# Designing a minibinder against an HxlR-type protein

The target is an HTH hxlR-type domain-containing protein from Pseudonocardiaceae.

Target sequence: MTNDWDVPYRQSLHEALAVLSGQWTVAVLATLALGERRYKDLMADVNGVEERVGWVSHPKPVTDKVLTDTLQRARDNGLVVRRAEGSQIGGSVWYRLTPSGKELLRALRPLATWAQQNRDSLAKDASPSTDKT

Starting binder sequence: SEREAIRIIIEVLERALERSGGLDPNEVYRLLLEVIAEVAEENGLDPYEVKILYNSLAGDEDDSIDKLPDVLRRVLRRLRRMQ

Co-folded model of the target and the binder:
């Protein structure tokens, strides 16, 4: 037994979950995993992809306020950067993942795999996640 | 498994690149989203899960939209060598 484990595992999990909190955080980060997006395109892409497959993770589309707040929190956590292109008035605003944001998404992969492996059990008991025929 | 993840992302990249002729990078991005949704459905996966798989396998490639077609080709070439 060594002091290498001084930081409690439970504390680290709570910190990670707090970073991921928010209804749209994972959706926004995962969409940016495919590359930088302008704000207007990001909103459309986040809302549009789930509608195409007939499965939605949220009962309502993301709104401007919620998306803006989600992006600001992601920026505050060092996961996303924002850059303005052109003049501030009328210019495009772009968002992309930082290396830390990409690393966080990679760290989520085992959790997503677990959820997939258990989907049939979870969906039949509690979740409408399989509402497409 | 790691082999299954690689196979899924190769399928995504092959379909996207096959259909990408004549498209600008923003159109390639939207095509990639469409292909991810198709492949996810065929494999019983969440589209977000496939996006996360892509991120895991694409590595630290340039995220500029203008570079997206080249990134897709480079990632595909790398993944084919890993099979």
């Amino acid at each position: 037994m060594t002091n290498d484990w001084d930081v409690p595992y439970r504390q680290s999990l709570h910190e990670a979950l707090a970073v991921l909190s928010g209804q749209w955080t994972v959706a926004v980060l995962a969409t940016l995993a495919l590359g930088e997006r302008r704000y207007k395109d990001l909103m459309a892409d986040v809302n549009g992809v789930e509608e195409r497959v007939g499965w939605v993770s949220h009962p309502k589309p993301v709104t401007d306020k919620v998306l803006t707040d989600t992006l600001q929190r992601a920026r505050d956590n060092g996961l996303v950067v924002r850059r303005a292109e052109g003049s501030q008035i009328g210019g495009s605003v772009w968002y992309r993942l930082t290396p830390s944001g990409k690393e966080l998404l990679r760290a989520l992969r085992p959790l997503a795999t677990w959820a997939q492996q258990n989907r049939d059990s979870l969906a039949k008991d509690a979740s409408p996640s399989t509402d497409k025929t | 498994s790691e082999r299954e993840a690689i196979r899924i992302i190769i399928e995504v990249l092959e379909r996207a690149l096959e259909r990408s002729g004549g498209l600008d990078p923003n159109e390639v991005y939207r095509l990639l989203l469409e292909v991810i949704a198709e492949v996810a459905e065929e494999n019983g996966l969440d589209p977000y899960e496939v996006k996360i798989l892509y991120n895991s396998l694409a590595g630290d490639e340039d995220d500029s939209i203008d570079k997206l077609p080249d990134v897709l080709r480079r990632v595909l070439r790398r993944l084919r060598r890993m099979q």

All structures and binding outcomes here are computed predictions, and none has been measured.

1. What does Y29W do to the starting design? It brings a large predicted loss. Tyr29, in the binder's helix 2, hydrogen-bonds to the backbone of target Thr31 and rests against target Leu34, Arg37 and Asp45. Tryptophan removes the hydroxyl and enlarges the ring, but the variant cannot be placed reliably on the target, so the cause is unclear. The starting design remains the incumbent, the best so far.

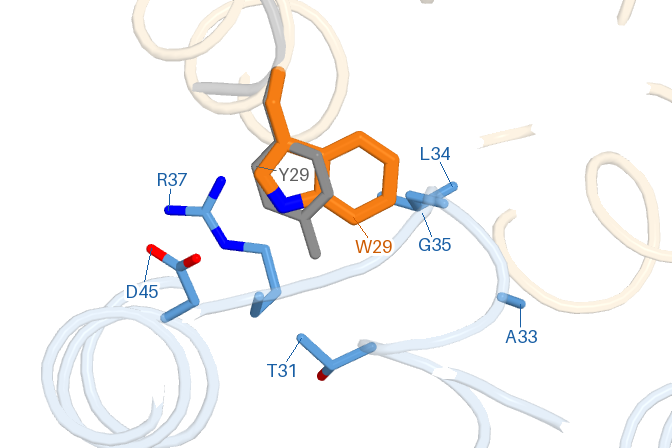
Y29W overlaid on the earlier pose near target Thr31, Leu34 and Arg37, with the old side chain gray, the new one orange and target residues blue. Each close-up shows one of several predicted models, with close polar atoms joined by dashes; only those that persist from model to model count as bonds in the text.

2. How does Y54I/I65R fare? Predicted affinity falls sharply. Tyr54 in binder helix 3 touches target Leu34, while Ile65 in helix 4 lies against target Trp94 and hydrogen-bonds through its backbone to target Glu36. Losing a ring or adding a charge could disturb this packing, but there is no dependable model of the complex, and neither mutation can be singled out.

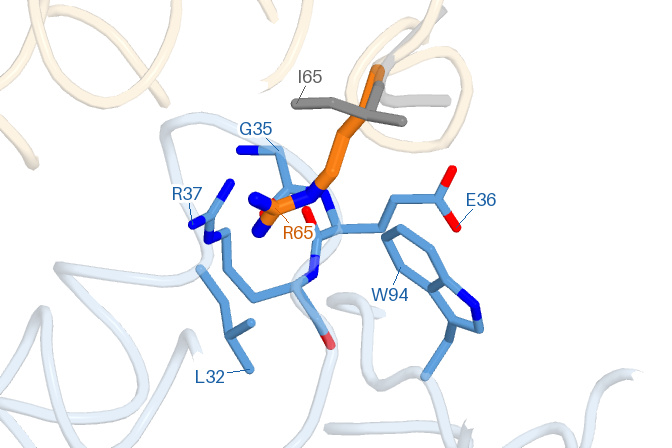
I65R overlaid on the earlier pose near target Glu36, Arg37 and Trp94.

3. What follows from L53F in helix 3? The variant comes out far behind in the prediction. Binder Leu53 sits against target Arg109. A rigid phenyl ring may fit this spot less well than a branched aliphatic chain, although no clear binding arrangement emerges to confirm that.

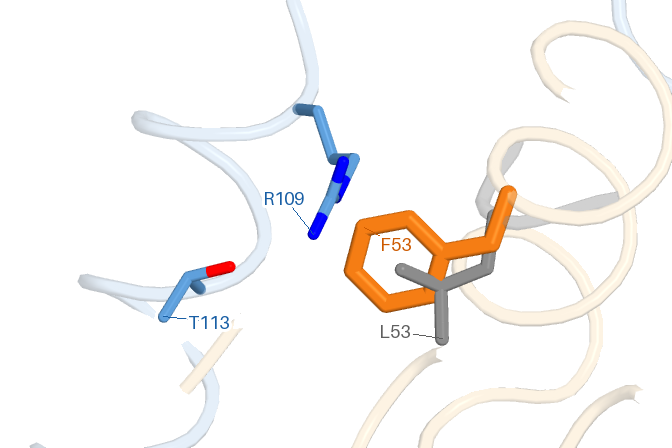
L53F superimposed on the earlier pose beside target Arg109 and Thr113.

4. Does G59I make a difference? Yes, predicted affinity rises. Gly59, in the binder loop after helix 3, only grazes target Lys102 and Arg106, whereas isoleucine packs against both and against Glu103. These charged residues have hydrocarbon stems, and covering them probably helps. Elsewhere, binder Ala37 gains contact with target Arg52, while binder Leu33 loses target Val49. This variant becomes the incumbent.

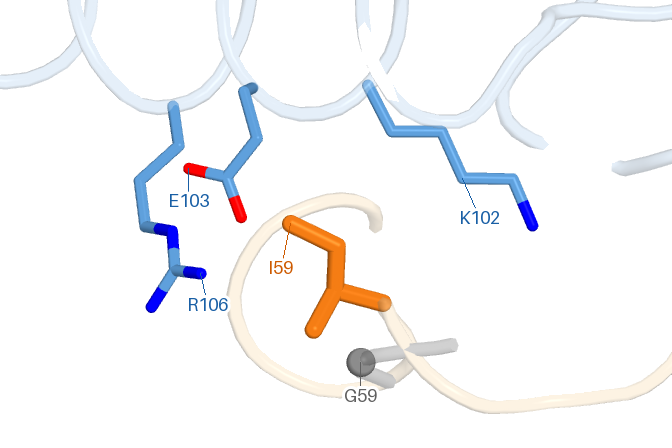
G59I with target Lys102, Glu103 and Arg106.

5. What happens with N26S? The binder is predicted to bind far more weakly. Its Asn26, in helix 2, hydrogen-bonds to target Arg37. Serine is shorter and may not reach, but the variant has no trustworthy placement, so the loss cannot be pinned on that bond.

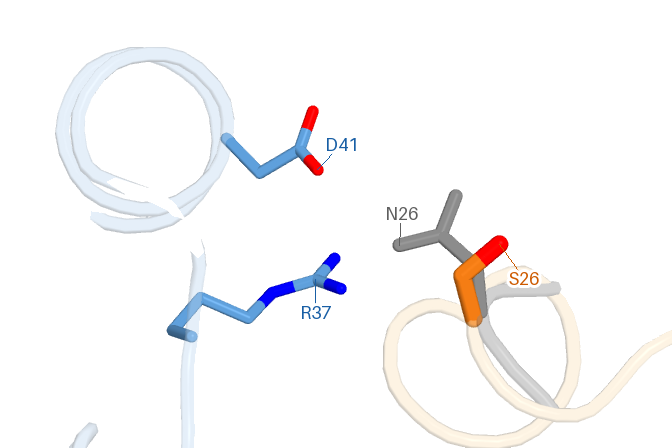
N26S laid onto the earlier pose near target Arg37 and Asp41.

6. How does I36L compare with the incumbent? The two are about level in the prediction. Either side chain at this helix 2 position packs against target Leu34, which suggests that hydrophobic character matters more here than the branching point. Binder Tyr54 also picks up target Ala33, without evident benefit. The incumbent keeps Ile36.

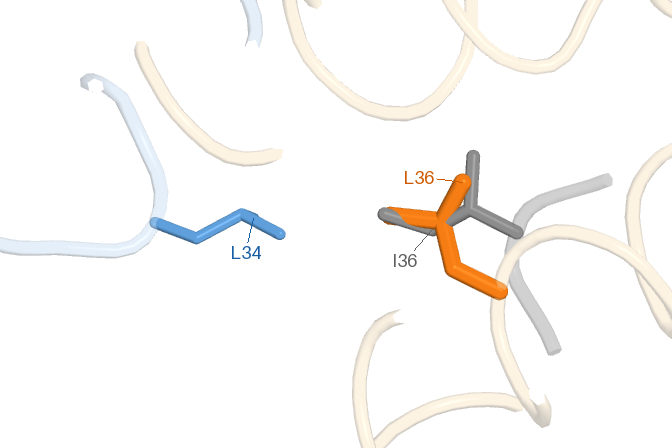
I36L beside target Leu34.

7. What comes of Y29W/S56D? The pair gives a predicted gain. In helix 3, binder Ser56 simply touches target Arg106, whereas Asp56 forms salt bridges with Arg106 and Arg109 and adds a backbone hydrogen bond to Arg106. Binder Trp29 spreads over target Thr31, Leu34, Gly35, Arg37 and Asp45, hydrogen-bonding to the backbone of Gly35 instead of Thr31. The links from binder Asn26 to target Arg37 and binder Arg30 to target Asp41 disappear. An acid between two arginines is an appealing explanation, but S56D is not tested alone. Since Y29W fares badly in the starting design, its effect seems to depend on the surrounding sequence. Both mutations join G59I in the incumbent.

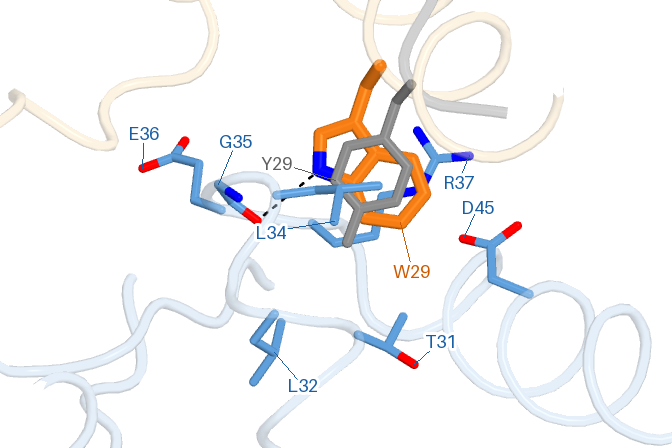
Y29W among target Thr31, Leu34, Gly35, Arg37 and Asp45.

8. Where does W29H/L68V land? It comes out behind in the prediction. Binder His29 hydrogen-bonds to target Arg37 but gives up tryptophan's packing against Thr31 and Asp45 and its bond to Gly35. Binder position 68, in helix 4, hardly reaches the target with either side chain. The smaller ring's reduced coverage may be responsible, though valine could also alter the binder's own packing.

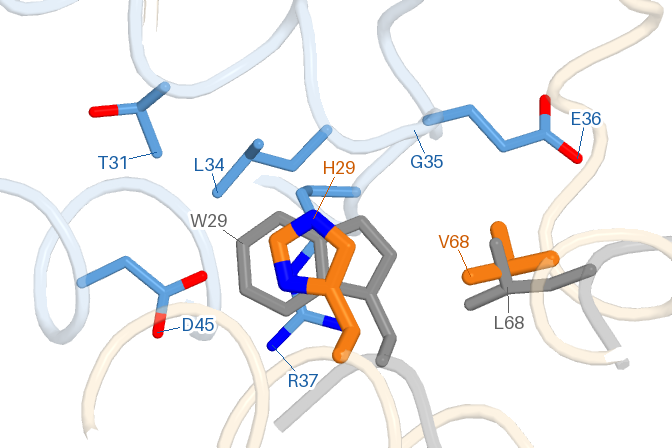
W29H/L68V with target Thr31, Leu34, Gly35, Arg37 and Asp45.

9. What is the effect of K51M/I59G? Predicted affinity is essentially unchanged. In helix 3, binder Met51 loses lysine's hydrogen bond to target Thr31 but keeps Ala30 and Leu34 and adds Val49, all suitable neighbours for a nonpolar chain. Binder Gly59 surrenders isoleucine's packing, while nearby Asp60 gains a salt bridge to target Arg106. These changes may offset one another. Neither mutation is kept.

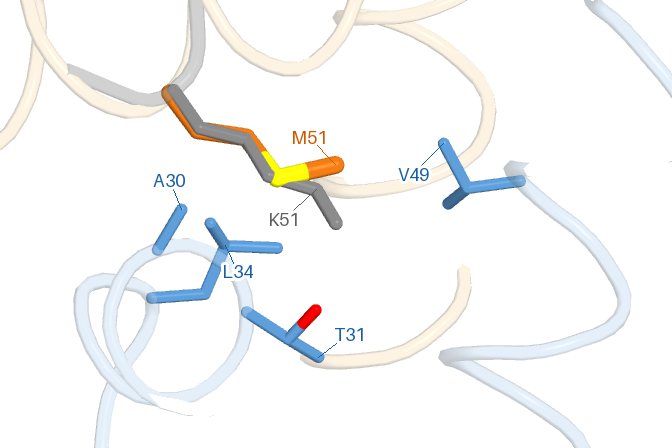
K51M with target Ala30, Thr31, Leu34 and Val49.

10. How does the design respond to A37W/Y48L? There is a large predicted loss. In the incumbent, Ala37 of helix 2 touches target Arg52. Tyr48 of helix 3 nestles among target Ala27, Ala30, Val49 and Glu50, hydrogen-bonding to Glu50 and the Val46 backbone. The variant sits differently, with Leu48 against target Tyr39, Thr68 and Leu71 and Trp37 just brushing target Val93. Losing tyrosine's bonds, adding bulk at position 37, or both could drive the shift.

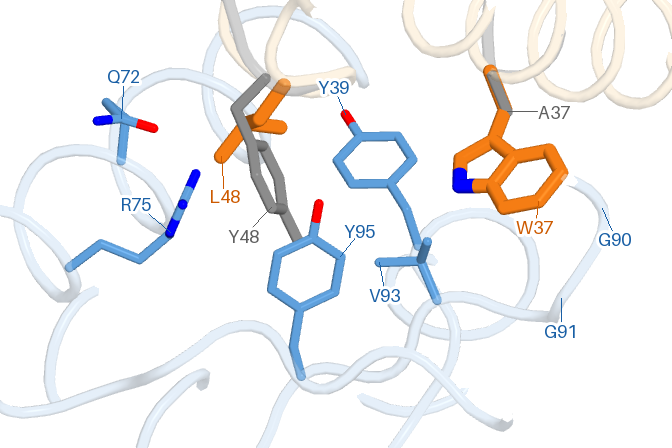
A37W/Y48L, with the old binder laid onto the new pose, near target Tyr39, Gln72 and Val93.

11. And E38Q/K51H? Predicted affinity falls steeply. Binder Glu38, in helix 2, makes only glancing contact with target Arg52, while binder Lys51 lies across target Ala30, Thr31 and Leu34. Histidine may lack the flexible reach that lysine and methionine share. With two mutations and no reliable bound structure, that remains a guess.

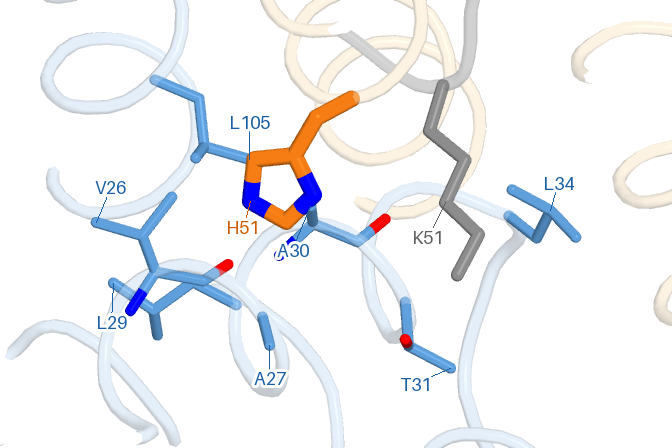
K51H overlaid on the earlier pose near target Ala30, Thr31 and Leu34.

12. What does E2Q/R30Q change? The variant is predicted to bind much more weakly. Binder position 2, in helix 1, has no lasting target contact before or after. In helix 2, Gln30 replaces arginine's salt bridge to target Asp45 with a hydrogen bond. Binder Trp29 also loses its bond to target Gly35, and packing against target Val49 and Arg52 is reduced. The salt bridge may steady this helix despite the like charge of target Arg37 nearby, though E2Q could contribute to the loss.

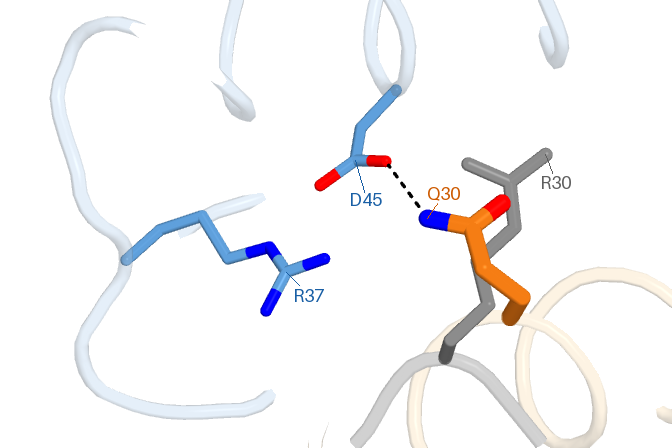
R30Q beside target Arg37 and Asp45.

13. How does N55L turn out? It lands far behind in the prediction. Like asparagine, leucine at this helix 3 position touches target Ala33, Lys102 and Leu105, but its side chain cannot hydrogen-bond to the Lys102 backbone. The neighbouring binder residues Tyr54 and Asp56 lose contacts too. The amide therefore seems to hold this stretch in register in a way that similar bulk cannot.

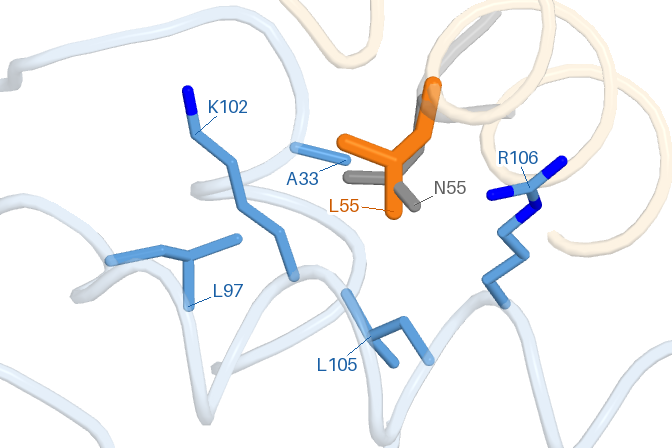
N55L among target Ala33, Lys102, Leu105 and Arg106.

14. What results from I52Q? The predicted loss is large. Binder Ile52, in helix 3, leans on target Arg109. Glutamine substitutes a flexible polar group for a compact hydrophobic one, which may weaken local packing. The variant's position on the target is too uncertain to show new contacts.

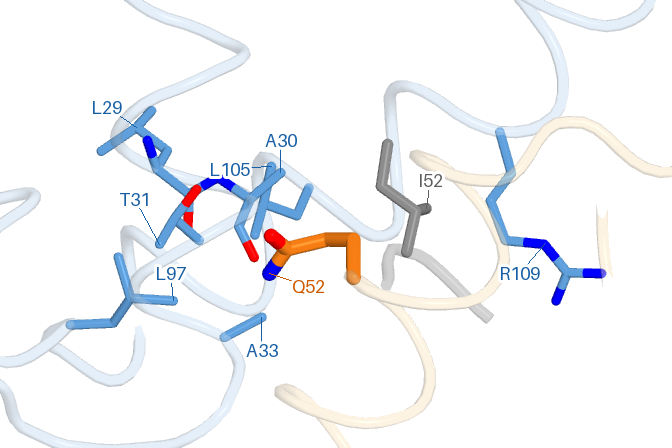
I52Q superimposed on the earlier pose near target Ala30, Leu105 and Arg109.

15. Does W29F alter the picture? Predicted affinity holds about steady. Binder Phe29 still covers target Thr31, Leu34, Gly35 and Arg37, but loses Asp45 and the hydrogen bond to Gly35. Meanwhile, binder Asn26 and Arg30 recover their links to target Arg37 and Asp41, respectively, which may compensate. Trp29 stays in the incumbent.

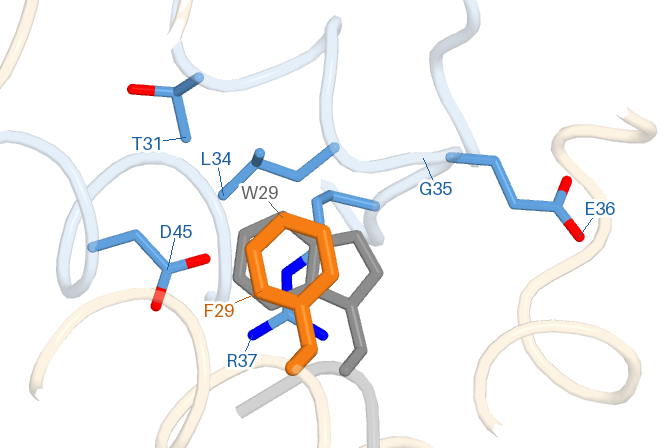
W29F with target Thr31, Leu34, Gly35 and Arg37.

16. What about A37H/E38Y? This variant is predicted to bind far more weakly. Both helix 2 positions lie near target Arg52, which binder Ala37 touches and Glu38 scarcely reaches. Rings here might crowd the interface, but no credible complex emerges, and the two mutations cannot be separated.

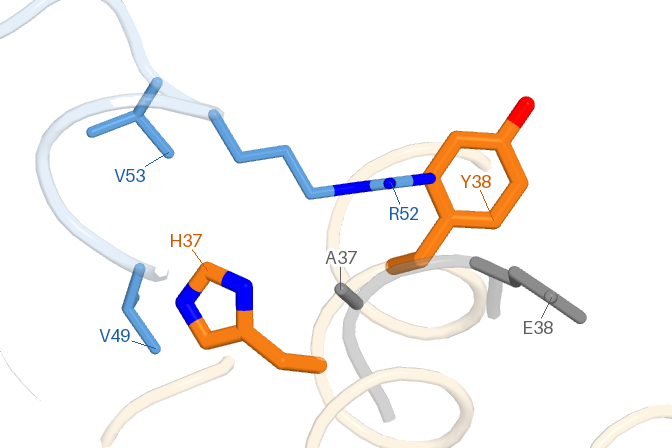
A37H/E38Y laid onto the earlier pose near target Val49, Arg52 and Val53.

The best design overall is variant 7, which carries Y29W/S56D/G59I and is predicted to bind far more tightly than the starting design.

Final binder sequence: SEREAIRIIIEVLERALERSGGLDPNEVWRLLLEVIAEVAEENGLDPYEVKILYNDLAIDEDDSIDKLPDVLRRVLRRLRRMQ

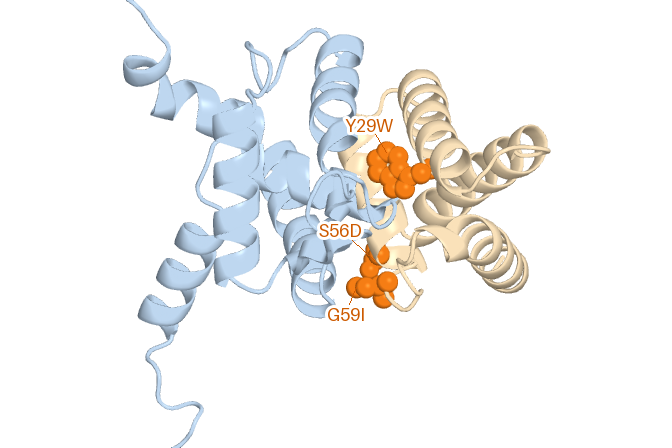
The whole final complex, with the target pale blue, the binder pale orange and the Y29W/S56D/G59I side chains as orange spheres.

Against this target, the predictions favor a binder whose helices 2 and 3 surround target Leu34, using Trp29, Leu32, Leu33, Ile36 and Lys51. In the final sequence, position 29 suits a sizeable aromatic ring, with phenylalanine about equal to tryptophan. Position 36 accepts isoleucine or leucine. Position 51 appears to suit a long, flexible chain, although its alternatives appear only in paired mutations.

Along the target's basic stretch of Lys102, Arg106 and Arg109, the predictions favor nonpolar packing combined with well-placed polar groups. Binder Ile52 and Ile59 supply the packing, Asn55 bonds to the target backbone, and Asp56 and Asp63 provide complementary charges. Elsewhere, the models support keeping binder Tyr48 for its ring and hydroxyl near target Glu50, and binder Arg30 for its salt bridge to target Asp45.

The clearest mutations to avoid are N26S, I52Q, L53F and N55L, each a large predicted loss by itself, as is Y29W in the otherwise unchanged starting design. Paired mutations give weaker grounds for avoiding bulky rings at binder position 37, histidine at 29 or 51, and the combination Y54I/I65R.